The target was a MarR family transcriptional regulator from Bacillales.

Target sequence: MGAWGTGLYDDDTTCDVRDEFLEYFLAGHTAEEATKAILAEYEEEFSLDEDLEVLSLVYIGLAGIQIKKKCLLDHVRQTTIACIDKGADLELWEEAEKKDYQERKEILLQFKQKLIAYK

Starting minibinder sequence: SNIIGTAAFYAFLRIEREVENVDASDVVFDVMLQMVQGGELYTGEQVDKAFAKLDELVAEGKVTAEEAEQTKQYILELARLHNEYIEKRRAENQ

The two are predicted to dock like this:
Amino acid sequence: MGAWGTGLYDDDTTCDVRDEFLEYFLAGHTAEEATKAILAEYEEEFSLDEDLEVLSLVYIGLAGIQIKKKCLLDHVRQTTIACIDKGADLELWEEAEKKDYQERKEILLQFKQKLIAYK
Amino acid sequence: SNIIGTAAFYAFLRIEREVENVDASDVVFDVMLQMVQGGELYTGEQVDKAFAKLDELVAEGKVTAEEAEQTKQYILELARLHNEYIEKRRAENQ
Repeated sequence: MGAWGTGLYDDDTTCDVRDEFLEYFLAGHTAEEATKAILAEYEEEFSLDEDLEVLSLVYIGLAGIQIKKKCLLDHVRQTTIACIDKGADLELWEEAEKKDYQERKEILLQFKQKLIAYK
Repeated sequence: SNIIGTAAFYAFLRIEREVENVDASDVVFDVMLQMVQGGELYTGEQVDKAFAKLDELVAEGKVTAEEAEQTKQYILELARLHNEYIEKRRAENQ
């Protein structure tokens, strides 16, 4: 478990993805270019059907910063929703205290609603 | 890879995490973009423009006065770090 809290950016993976996206964005890349590069890096070693937890964190990290920067890509939005529906990273929380598991689950459901409502 | 001083870049990443308000965050990002593209000192005139934009956002109700004040301090921190880097580069190229 690499998380220090139940929030969306309370783990190294989501923070690394956010920081990398911002670095590409500052360098002048589009959201599409930054996302493609980041996903290529992770999907070289991980797949959604075998590594749902890791890739869920990657997609959560991308979706959160893209919402904040008003550039949420539709395929990132849709894939993140799908990840949450499949359980996201909750398997990593199964040995945590019950209140922390439930807190993380609620945060993910709230984030899903934010993704659905994104305009 | 980028030409920004390491100190300013890491400060920006920290500031990005600390500024949750989207409109205030956009002002900080624009400041960083100007620093990256220019390779020059970030001027008092540029600081004044960034501060004026934050004041406009407060007047529009998009940013609170407290958020604007904190964001102004972050911009001053970034400008200081960037300008120290630019001055060091210029001294090394003399």

All structures and outcomes here were computed by a predictive model, and none was checked by experiment.

The first design carried I4→L/M35→F. Binder loop residue I4 only grazed target L26, while M35, in helix 2, had no lasting contact. The model rated this design more likely to bind than the start, making it the reference, the design to build on and beat. L4 rested against target E23, which may have helped, although F35, still off the interface, could also have contributed.

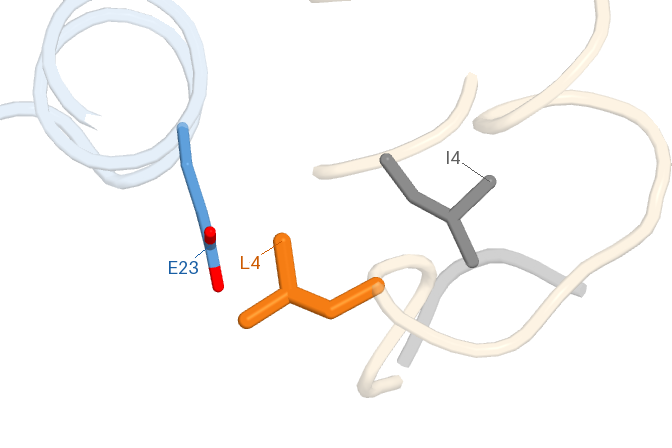
I4→L beside target E23, with the old binder overlaid on the new pose, the old side chain gray, the new one orange and the target blue. Only one of the repeated predictions is pictured each time, with dashes for its possible hydrogen bonds; the description keeps to bonds found in a majority of the models.

Next came T6→S/V28→L, at loop and helix 2 positions that made no consistent contact with the target. Predicted binding became more likely, and both mutations joined the reference. Neither new residue engaged the target, suggesting an indirect effect. Binder L4 shifted from target E23 to L26 and A27, binder R17 reached target C15, and binder F12 left target L22.

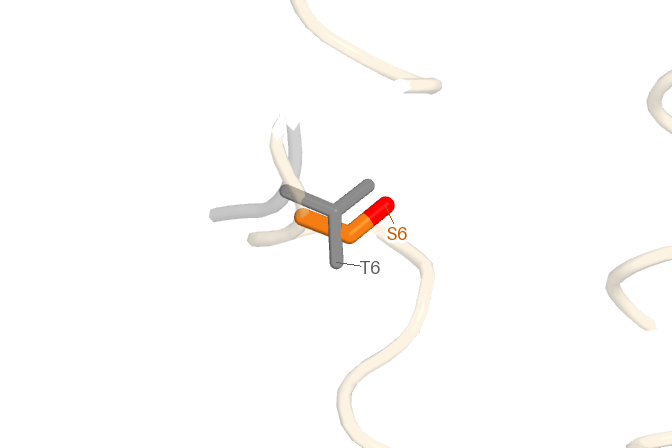
T6→S, with no target residue near enough to draw.

E16→I/S25→W/D26→W/F29→W introduced bulky hydrophobic side chains. Binder E16 had lain against target L22 and held K68 through a salt bridge and a backbone hydrogen bond. S25 had hydrogen-bonded to target K69, D26 had paired with target K69 and K70, and F29 had covered target L22, F25, L26 and K69. By the model, this design was far less likely to bind. No reliable pose emerged, plausibly because the target lysines lost their polar partners, though crowding was also possible.

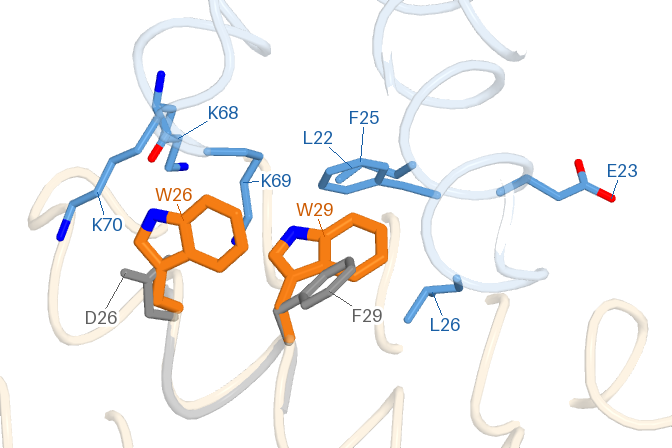
F29→W and D26→W, overlaid on the earlier pose, with target L22, E23, F25, L26 and K68 to K70.

In E16→K/S25→A, the binder's partners for target K68 and K69 changed again. The computed chance of binding fell sharply. The model could not place the binder with confidence, perhaps because K16 brought positive charge toward the lysines while alanine lacked serine's hydrogen-bonding hydroxyl.

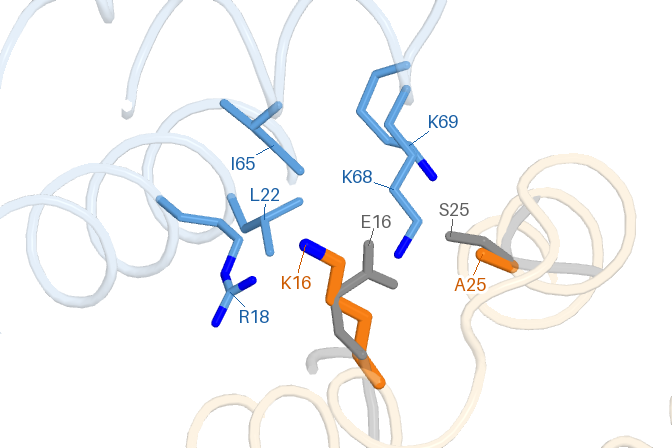
E16→K/S25→A, overlaid on the earlier pose, with target R18, L22, I65, K68 and K69.

R17→K/V22→M replaced an arginine that touched target C15 and R18 and formed a salt bridge with D19, and a valine that sat against target K68 and K70. The model judged binding less likely. M22 kept the valine's contacts, but K17 retained only the like-charged target R18, and binder F29 left target L22. Lysine may have been a poor substitute for arginine's broad guanidinium group.

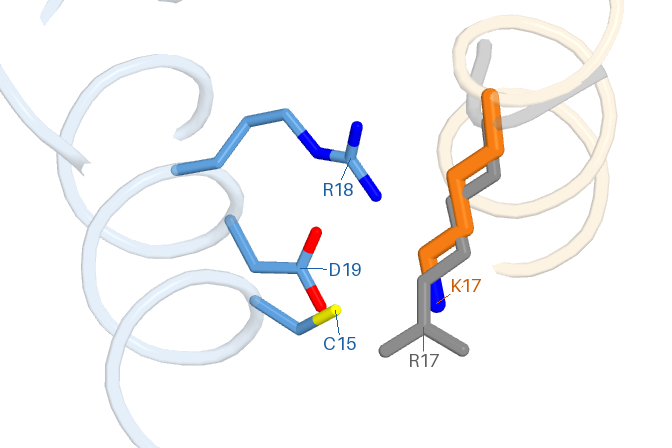
R17→K with target C15, R18 and D19.

G5→D/A7→P/Q34→A/Y85→F altered binder residues that had no persistent target contact. This design was more likely to bind, by the model, and became the reference. The new residues also stayed off the interface, and binder F29 lost its contact with target L22, so the contacts did not explain the gain.

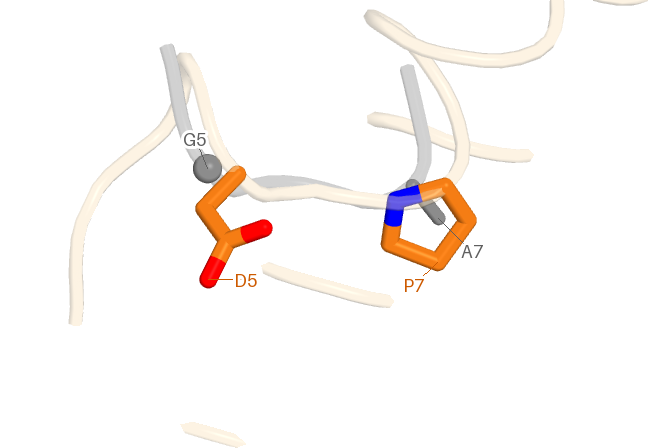
G5→D and A7→P, with no target residue near enough to draw.

F9→Y/R17→D changed binder helix 1. F9 had leaned on target E23 and L26, while R17, in this reference, lay against target R18 and hydrogen-bonded to the backbone of target Y9. Binding was predicted to be much less likely. D17 formed a salt bridge with target R18 but lacked the backbone bond, and the new tyrosine kept only target L26. The lost contacts may have outweighed the better charge match.

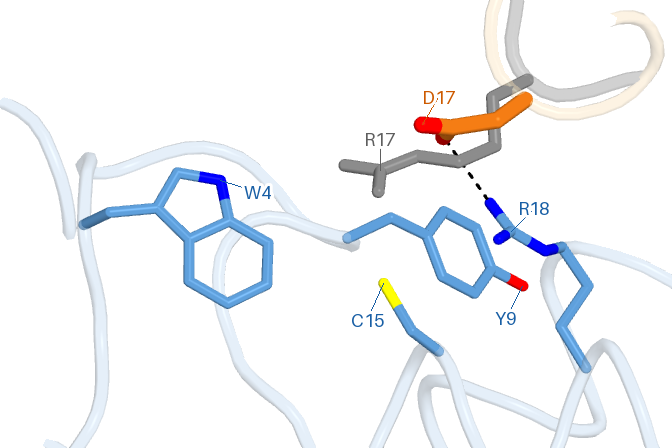
R17→D with target W4, Y9, C15 and R18.

L4→V/V22→W shortened the side chain on target L26 and A27 and enlarged the one on target K68 and K70. The modelled likelihood of binding dropped steeply. V4 merely brushed target E23 and L26, and W22 settled on target I67 and K68. Target L22 exchanged binder E16 for F29, and binder V36 closed on target L26. Too little reach at one position or too much bulk at the other could have been responsible.

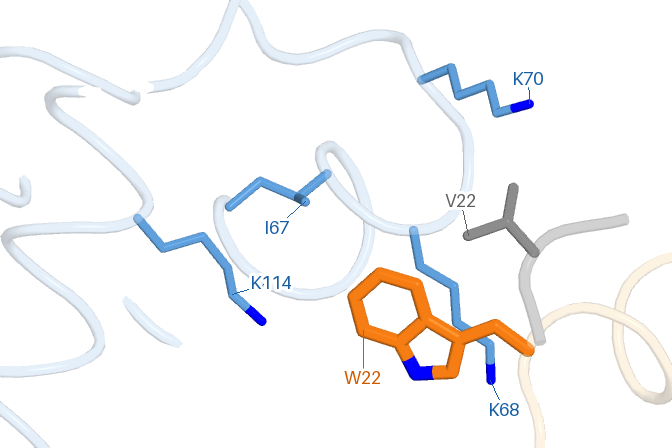
V22→W with target I67, K68, K70 and K114.

V19→E/E20→Q altered a binder loop, where V19 made a backbone hydrogen bond with target K68 and E20 skimmed that lysine. The design came out less likely to bind in the model. E19 kept the bond and Q20 had no regular contact, changes too small to explain the result clearly.

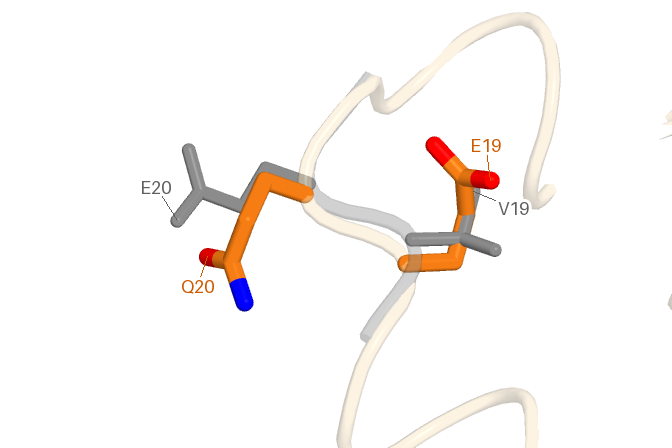
V19→E/E20→Q, with no target residue near enough to draw.

In E20→Q/V22→D/D23→E/V36→M, the old V22 had rested on target K68 and K70, and D23 had formed a salt bridge with K70. Binder E20 and V36 had grazed target K68 and L26, respectively. The model found binding far less likely. D22 touched only K68, Q20 and the new glutamate made no steady contact, M36 remained marginal, and binder F29 left target K69. Acidic groups apparently needed suitable placement to engage these lysines, though no mutation could be singled out.

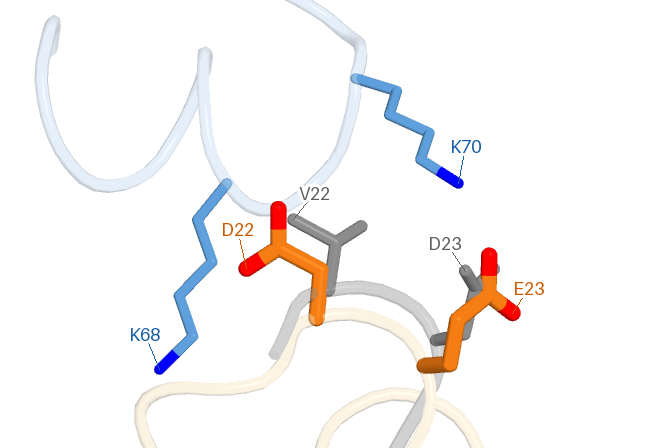
V22→D and D23→E with target K68 and K70.

E16→R/R17→D/L33→E/V36→M reversed the charges facing target K68 and R18. It also replaced binder L33, which lay on target L26, and V36, which brushed it. Predicted binding became far less likely. There was no dependable pose to inspect, but repulsion from K68 and a carboxylate beside the nonpolar L26 were both plausible causes.

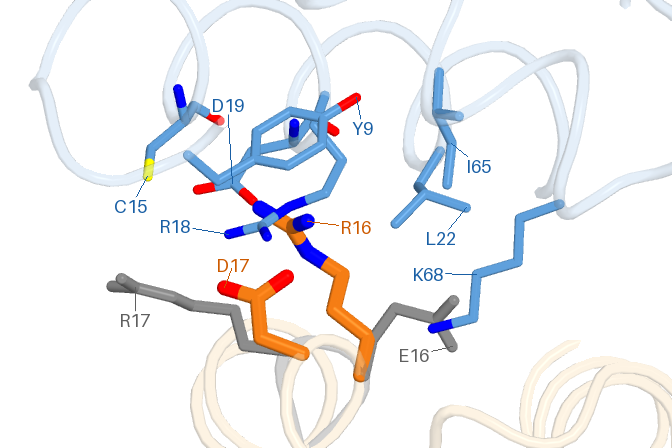
E16→R and R17→D, overlaid on the earlier pose, with target residues including Y9, R18, L22 and K68.

E16→S/R17→Y exchanged the glutamate on target L22 and K68 and the arginine on target Y9 and R18 for neutral residues. By the model, the design was less likely to bind. Even so, S16 made backbone hydrogen bonds with target R18 and K68, and binder F29 regained target L22. Y17 nestled against target Y9, C15 and R18, hydrogen-bonding to D19 and the C15 backbone. These additions may not have repaid the lost K68 salt bridge.

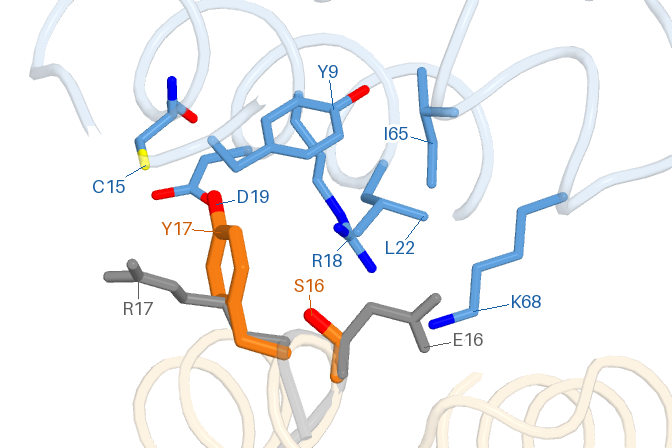
E16→S/R17→Y with target residues including Y9, C15, R18, D19 and K68.

L13→V/R17→E replaced the leucine lying on target D19 and L22, along with the arginine bonded to target Y9. The computed prospect of binding declined greatly. E17 paired with target R18 but lost the Y9 bond, V13 reached only target D19, and binder E16 also slipped off target L22. Uncovering that leucine may have been costly, and again a salt bridge to R18 did not rescue the design.

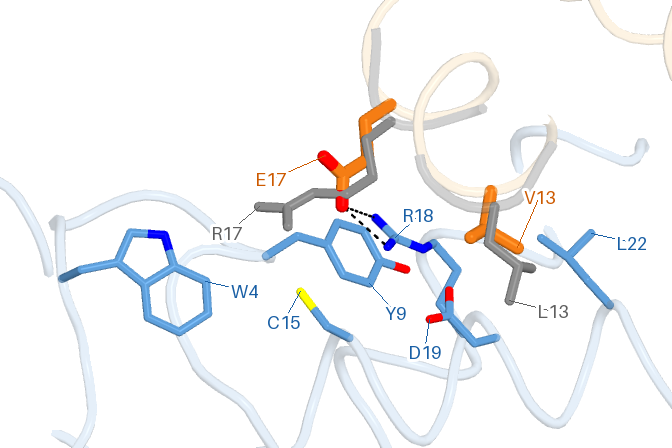
L13→V/R17→E with target W4, Y9, C15, R18, D19 and L22.

R17→K/V36→F kept a positive charge beside target Y9 and R18 and enlarged a residue at the fringe of target L26. The model scored this design as much less likely to bind. K17 stayed against R18 without the Y9 bond, F36 found no stable contact, and binder L4 came away from target L26 and A27. Losses in either region could have mattered.

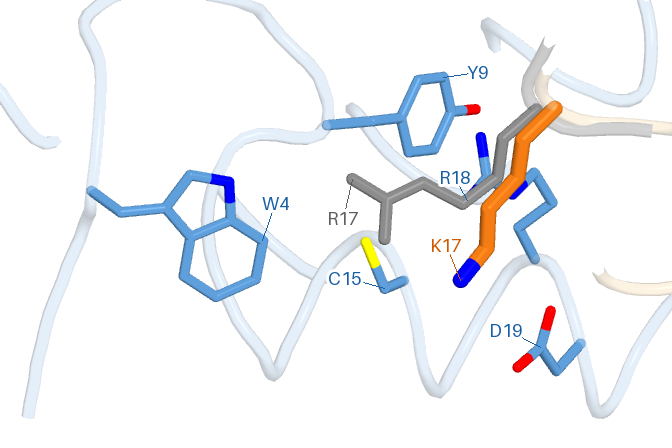
R17→K with target W4, Y9, C15, R18 and D19.

V19→L/V36→I added a carbon each to the valine backbone-bonded to target K68 and the valine grazing target L26. Binding was far less likely according to the model. Yet L19 preserved the bond and I36 sat more fully on L26, so the contacts offered no explanation.

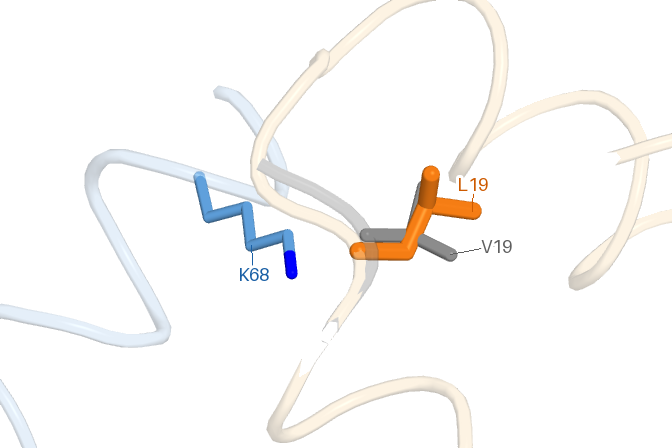
V19→L with target K68.

F9→I/L33→W removed the ring on target E23 and L26 and put a larger one at another position touching L26. The predicted likelihood of binding went down. I9 scarcely reached L26, although W33 spanned target L26 and G28 and binder L13 gained target E23. The new packing may not have made up for the missing phenylalanine.

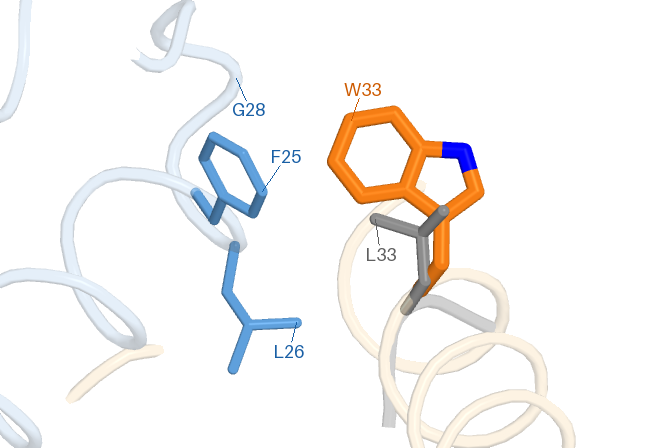
L33→W with target F25, L26 and G28.

The best design overall was the reference carrying I4→L/G5→D/T6→S/A7→P/V28→L/Q34→A/M35→F/Y85→F. By the model, it was far more likely to bind than the start, and its interface was confidently predicted. Among its mutated residues, only L4 consistently touched the target.

Final sequence: SNILDSPAFYAFLRIEREVENVDASDVLFDVMLAFVQGGELYTGEQVDKAFAKLDELVAEGKVTAEEAEQTKQYILELARLHNEFIEKRRAENQ

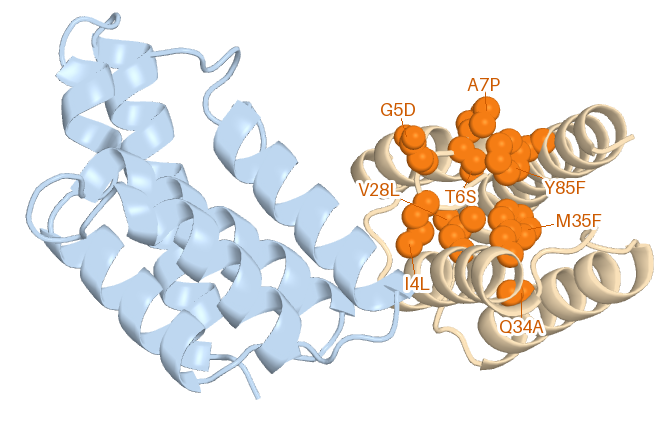
The final complex, with the target pale blue, the binder pale orange and side chains that differ from the start as orange spheres.

The predictions favored a binder that covered the target's nonpolar patch around L22, F25, L26 and A27 with hydrophobic side chains: leucines at binder positions 4, 13 and 33, phenylalanines at 9, 12 and 29, and methionine at 32. For the target lysines K68, K69 and K70, they favored well-placed acids at binder E16, D23 and D26, a hydroxyl at S25, and compact valines at 19 and 22. Arginine remained preferred at binder position 17, where it reached the backbone of target Y9 despite the like charge of target R18.

Because mutations always came in groups, these preferences were inferences. The predictions disfavored designs that put positive or bulky hydrophobic residues against the lysines, shrank binder positions 4, 9 or 13, enlarged position 36, or replaced R17, even with an acid that paired with target R18. Every predicted gain came with the original interface residues left in place and changes made at the rim or away from the target.